Scientist: What is the target?

Colleague: Ferrous iron transport protein A from an unclassified Candidatus Omnitrophota bacterium, possibly just one domain of it. The site spans several strands, with neighboring helices and loops.

Scientist: Here is the target sequence: MCGVKEVSLVRLKVGHKAKVLDISGGKGLENKLMSMGVYKNKEISKLSHIGLKGPVVIKVGRTILALGHGIAEKIIVEA

And the starting 74-residue minibinder: SNFDGFADFFDVPESEEIREILMKAFEKAAKKVAKKHPEKRKDFEKLLRIVKEHAKEVNLKSLLFLLLYAQAQL

Predicted starting complex, target first:
Amino acid sequence: MCGVKEVSLVRLKVGHKAKVLDISGGKGLENKLMSMGVYKNKEISKLSHIGLKGPVVIKVGRTILALGHGIAEKIIVEA
Amino acid sequence: SNFDGFADFFDVPESEEIREILMKAFEKAAKKVAKKHPEKRKDFEKLLRIVKEHAKEVNLKSLLFLLLYAQAQL
């Protein structure tokens, strides 16, 4: 079992859950993600990642969101 | 690229009619990508399965984003 570590959402393995630790893109991005249900301490599931640089698809609560690769890079999780 | 960002650039009204239109368009685009580009087939077949399984739970802005992404991959 791996120890606790911080990784960006793009590096989280597909099929895994993780808790959001931080959103590194500034207050504007943080506020937008919060309005969509993604915020510090929220548990999310990674459902898909298309290619190396494509969208990341997550489940948060009952909602499925598609995030651009650059945005997903800025979501730091505790895996 | 145009798809590094966030789906919030799309203003999509919540509507089951719009959801049905976007779902049909996305399925068509994703199947076409999988057919034309064998190296992308696995990713797009999996994506289509996930989106169809969760069709009523997919945020409409995200669905439009995925449609446009699929169209850009053709």

Colleague: All structures and binding effects here are computed, not measured. Each variant is compared with the template, the best design so far.

Scientist: What does E57H+N59W+L66I do? The binder's loop residues E57 and N59 make backbone hydrogen bonds with target I64, and L66 rests on target P55 and A66.

Colleague: It ranks worse. The backbone bonds survive, but the binder's I66 only grazes target A66. Branched isoleucine may fit that helical position less well.

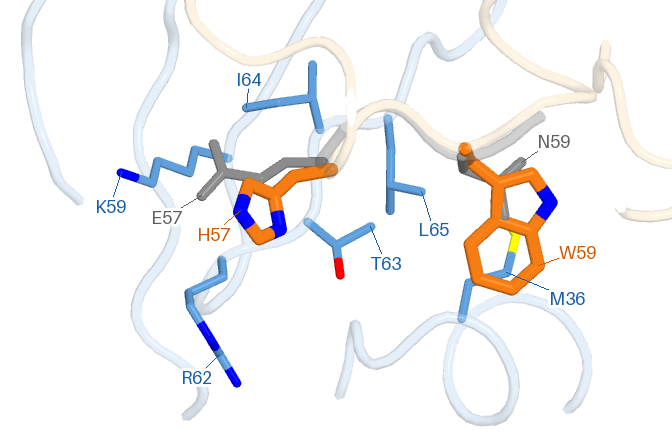
N59W and E57H near target R62, I64 and L65, with old side chains gray, new ones orange and target residues blue. In every panel, a dashed line is a polar contact in that particular model; the description keeps to bonds found in a majority of the models.

Scientist: And F3K+D43G+H54L? F3 brushes target G68 and H69, D43 touches target I50 and bonds to the G51 backbone, and H54 meets target I64.

Colleague: The calculation strongly disfavors it. L54 still reaches I64, but K3 and G43 make no lasting contact, and binder D4 loses its backbone bonds. Glycine may also loosen the second helix.

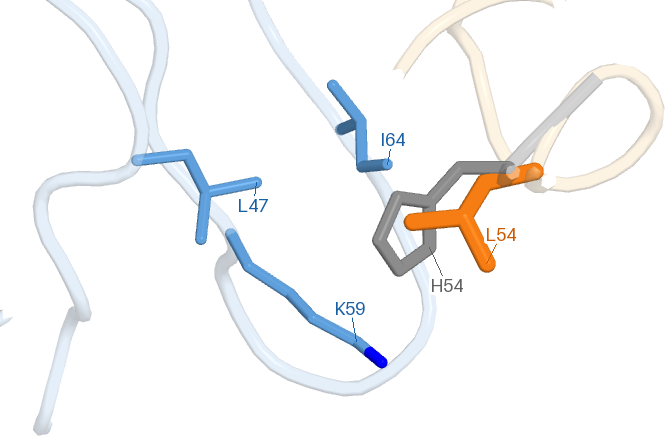
H54L beside target L47, K59 and I64.

Scientist: What about D8S+H54F+E57R? D8 forms a salt bridge with target K32, while H54 and E57 sit at target I64.

Colleague: This is expected to reduce affinity sharply. No reliable pose emerges, though arginine near the target's K59 and R62 is a plausible liability.

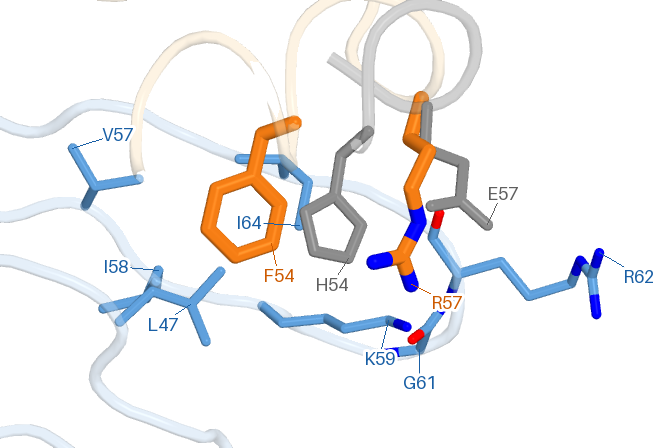
H54F and E57R overlaid on the template's pose, near target K59, R62 and I64.

Scientist: Take D4E+I50R+S62T. D4 bonds through its backbone to target G70 and I71, binder I50 touches target L47, and S62 lies against target L65 and A66, bonding to the latter's backbone.

Colleague: It ranks far worse, and its placement is uncertain. Arginine may suit the greasy contact poorly, or threonine may crowd the strand.

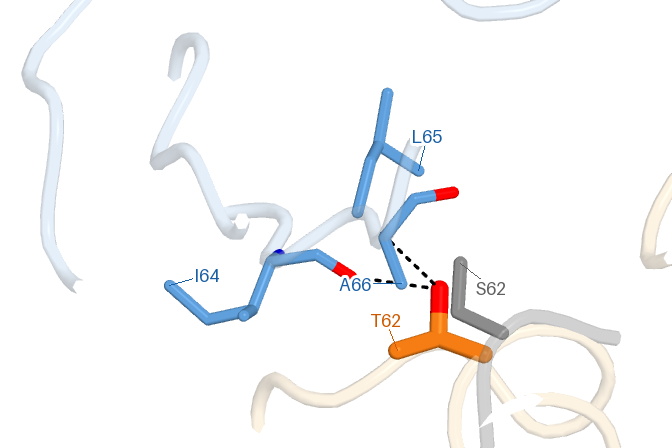
S62T beside target I64, L65 and A66.

Scientist: How does A7V+E57P+V58T fare? A7 skims target A66, and E57 and V58 hold target I64.

Colleague: The calculation disfavors it. V7 only brushes the target, and positions 57 to 59 lose their hold. Proline has no amide hydrogen to donate, which probably disrupts the backbone pairing.

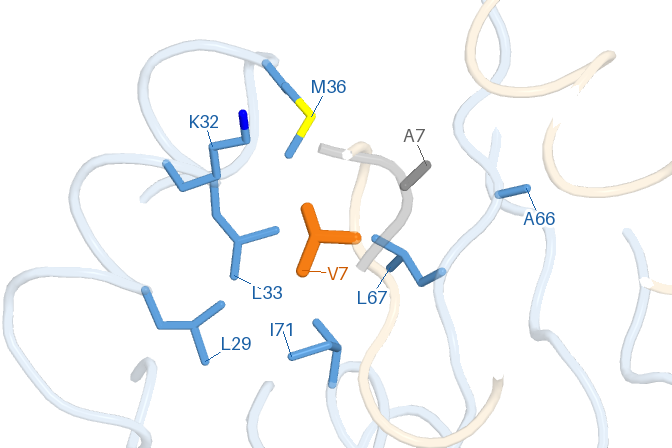
A7V near target L33, M36 and A66.

Scientist: Consider L47I+F65M+L66Y. Binder L47 touches target I50, and F65 and L66 cover target P55 and A66.

Colleague: Predicted affinity falls steeply, with no trustworthy pose. These hydrophobic contacts may depend on shape, but no single substitution can be blamed.

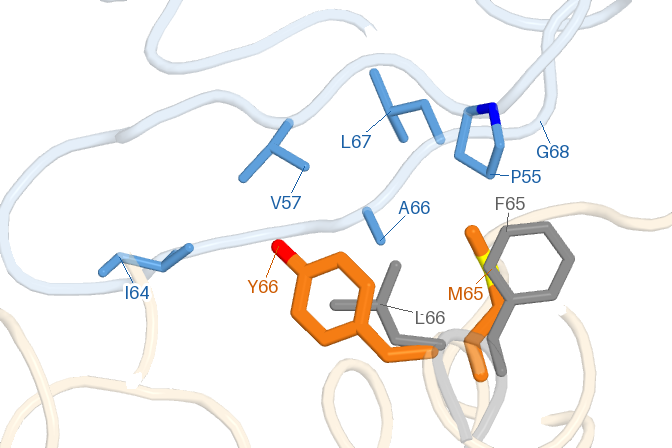
F65M and L66Y near target P55, V57 and A66.

Scientist: What of K35R+H54N+A55P? Of these, only H54 steadily touches the target, at I64.

Colleague: This ranks better and becomes the template. N54 keeps that contact, while R35 and P55 stay off the target. Binder K46 now bonds to the target's L47 backbone, binder I50 reaches I64, and E57 meets target R62. Asparagine and proline may settle the loop, though their effects aren't separated.

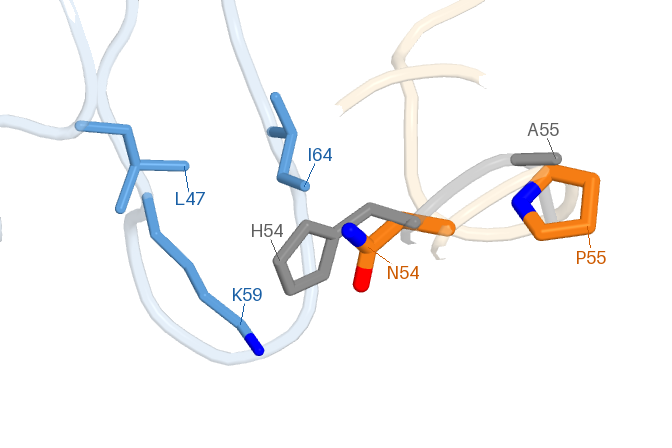
H54N and A55P near target L47, K59 and I64.

Scientist: And F6D+D43M+S62F? F6 lies on target K32 and I71, D43 on target I50 and G51, and S62 on target L65 and A66.

Colleague: It is heavily disfavored by the calculation. The pose changes, and none of the new residues holds a contact. Phenylalanine is probably too large for serine's place, and aspartate ill suited to a nonpolar patch.

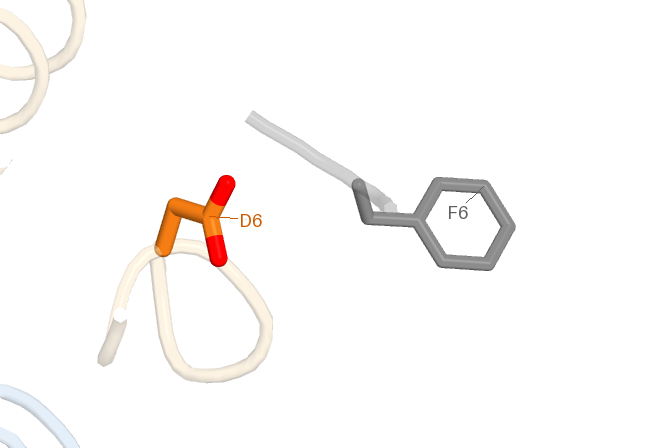
F6D, with the template overlaid on the variant's pose and no target residue near enough to draw.

Scientist: What happens with D4E+E16D+N59E? D4 and N59 make their backbone bonds, N59 also touches target L65, and E16 has no steady contact.

Colleague: The ranking is essentially unchanged, so the template stays. E59 keeps asparagine's contacts, plausibly because backbone pairing needs no particular side chain. E4 loses its bonds at no evident net cost.

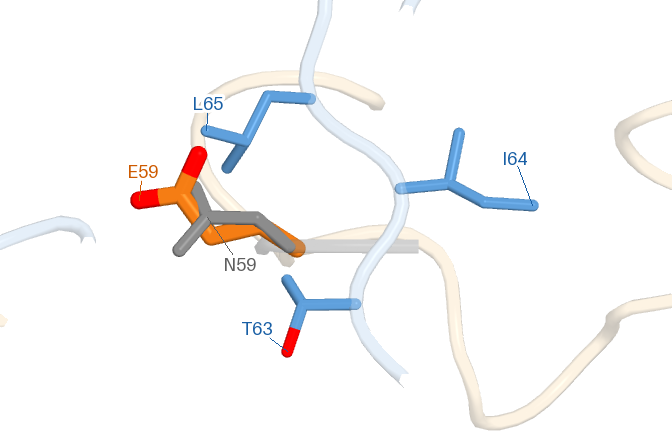
N59E beside target T63, I64 and L65.

Scientist: How about D8E+L47Y+V58F? D8 now touches target M36, binder L47 meets target I50, and V58 meets target I64.

Colleague: It ranks much worse. Y47 adds contacts with target V57 and P55, but E8 lets go, and binder D43 and K46 lose their hydrogen bonds. The larger rings may displace the second helix.

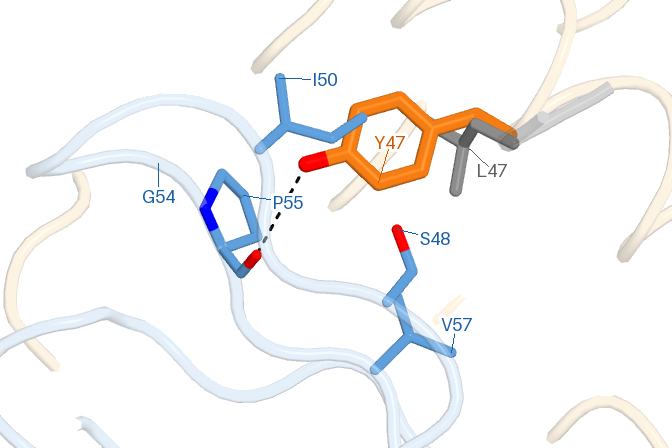
L47Y near target I50, P55 and V57.

Scientist: Take D43N+E57R+V58I. D43 holds target I50 and G51, E57 touches target R62 and I64, and V58 also touches I64.

Colleague: A large reduction in affinity is expected. N43 barely reaches its partners, and R57 sits near the target's positive K59 and R62, suggesting repulsion.

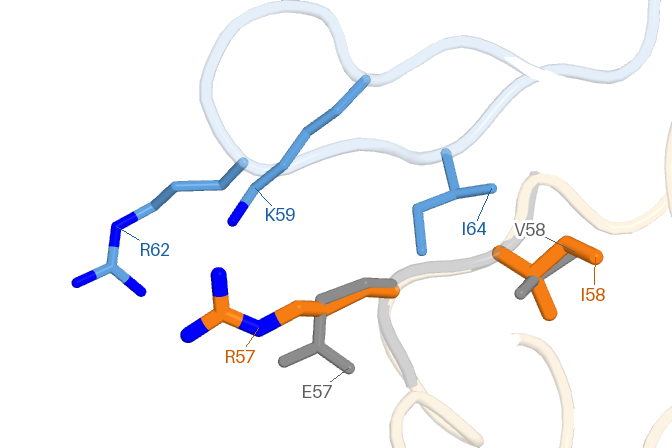
E57R and V58I near target K59, R62 and I64.

Scientist: And E57K+N59Q+Y69G? E57 and N59 pair with target I64, and Y69 covers target I50, G54 and P55.

Colleague: This too ranks far worse. The pairing persists, but K57 brings like charge near target K59, and G69 has no ring to cover the patch. Both could contribute.

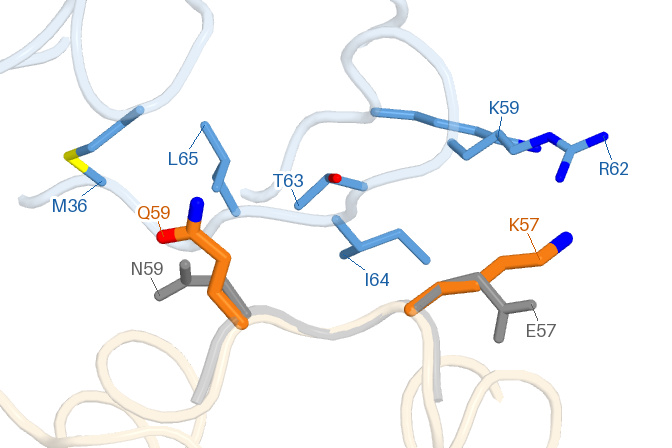
E57K and N59Q near target K59, R62 and I64.

Scientist: What does G5E+A7P+F44I do? All make only glancing contact: G5 with target G68 and I71, A7 around target A66, and F44 with target I50.

Colleague: The calculation has no real preference. The replacements also touch only lightly, so these positions probably contribute little in this template.

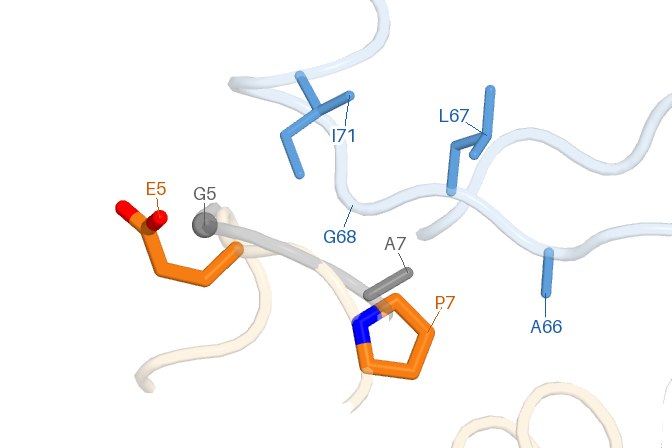
G5E and A7P near target A66, G68 and I71.

Scientist: Consider D4N+F6L+F65Y. D4 bonds to target G70 and I71, F6 touches target K32 and I71, and F65 covers target P55, A66 and G68.

Colleague: It ranks about level with the template. Y65 keeps the ring's contacts and adds target L67. N4 and L6 lose their hold, suggesting that this loop has some latitude.

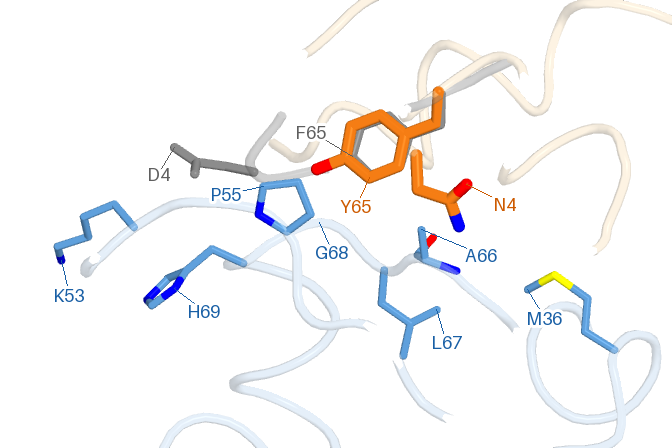
F65Y and D4N near target M36, P55 and L67.

Scientist: What about D8G+F10L+L60I? D8 touches target M36, and the others have no steady contact.

Colleague: It is expected to enhance affinity and becomes the template. G8 bonds through its backbone to target K32, and binder F6 regains target L67. Glycine may help the loop nestle in, although L10 and I60, still off the target, could matter indirectly.

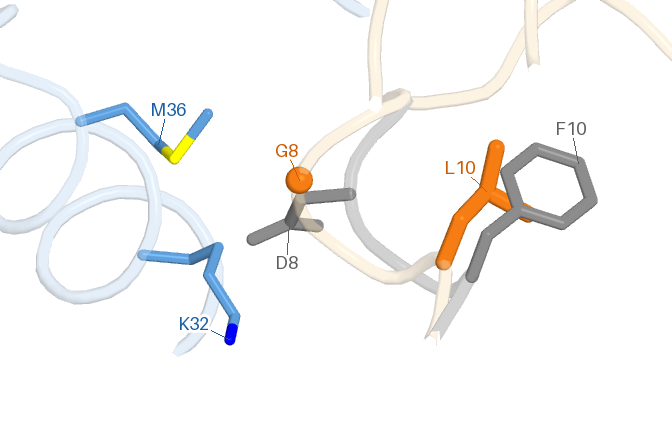
D8G and F10L near target K32 and M36.

Scientist: And D4W+D43W+Y69W? D4 bonds to target G70 and I71, D43 holds target I50 and G51, and Y69 covers target I50 and P55.

Colleague: It ranks worse. W43 and W69 still lie on the target, but the hydrogen bonds from binder positions 4, 43 and 46 disappear. Bulk apparently doesn't make up for them.

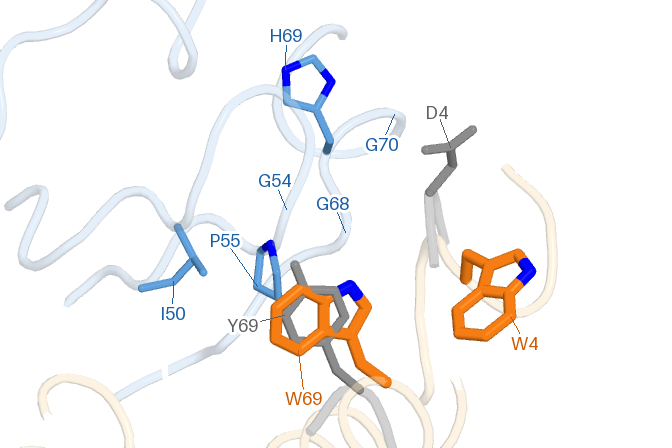
Y69W and D4W near target I50, P55 and G70.

Scientist: How does G5E+F9Y+I50R fare? G5 bonds to the target's G68 backbone, F9 touches target L29 and K32, and binder I50 lies against target L47 and I64.

Colleague: The calculation strongly disfavors it. E5 keeps the bond, but Y9 loses L29, and R50 loses I64 while bonding to the L47 backbone. Both variants carrying I50R rank far worse, suggesting a preference for a nonpolar side chain.

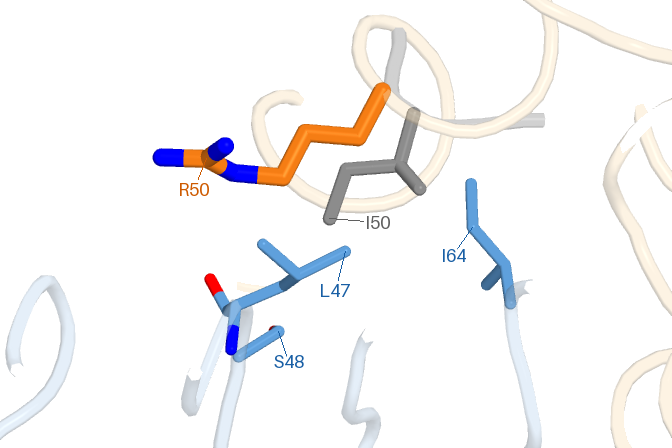
I50R beside target L47, S48 and I64.

Scientist: What of G5N+F6D+V58Y? G5 bonds to target G68, V58 touches target I64, and F6 nestles among target L29, K32, L33, M36, L67 and I71.

Colleague: It is expected to reduce affinity greatly. Y58 still touches I64, and D6 takes over the G68 bond but abandons the hydrophobic patch. Since leucine was tolerated earlier, charge may be the problem at position 6.

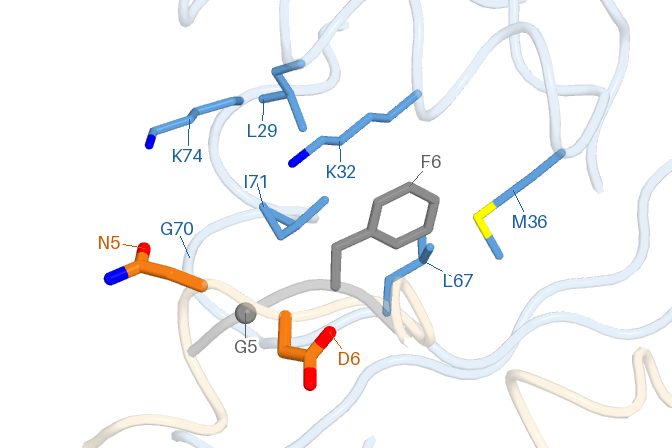
F6D and G5N near target L29, M36, L67 and I71.

Scientist: Which design comes out best, and what does this target want?

Colleague: The best carries K35R+H54N+A55P and D8G+F10L+L60I. It ranks far better than the start, with a confidently predicted interface.

Its sequence is: SNFDGFAGFLDVPESEEIREILMKAFEKAAKKVARKHPEKRKDFEKLLRIVKENPKEVNIKSLLFLLLYAQAQL

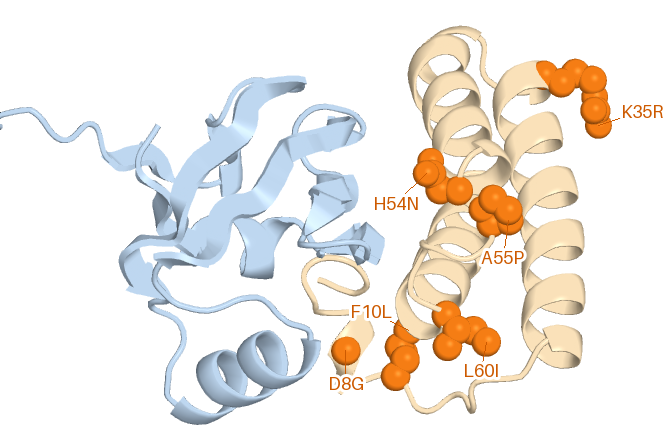
The final complex, with the target pale blue, the binder pale orange and side chains changed from the start as orange spheres.

Colleague: The predictions favor a binder loop that pairs its backbone with target I64, with acidic E57 near the target's K59 and R62 and compact V58 alongside. They favor aliphatic L47 and I50 on the binder against the target's I50, L47 and I64, with D43 bonding to target G51. Along the binder's third helix, they favor small S62, leucine at 66 and aromatic rings at 65 and 69, covering target A66 and P55. Binder F6 covers the patch around target L33 and M36, and N54, P55 and G8 belong to the favored loops.

Because substitutions come in groups, individual preferences remain inferences. The calculation argues against positive charge or proline at binder position 57, charge at 6 or 50, bulky rings at 47, 58 or 62, and giving up the hydrogen bond at 43.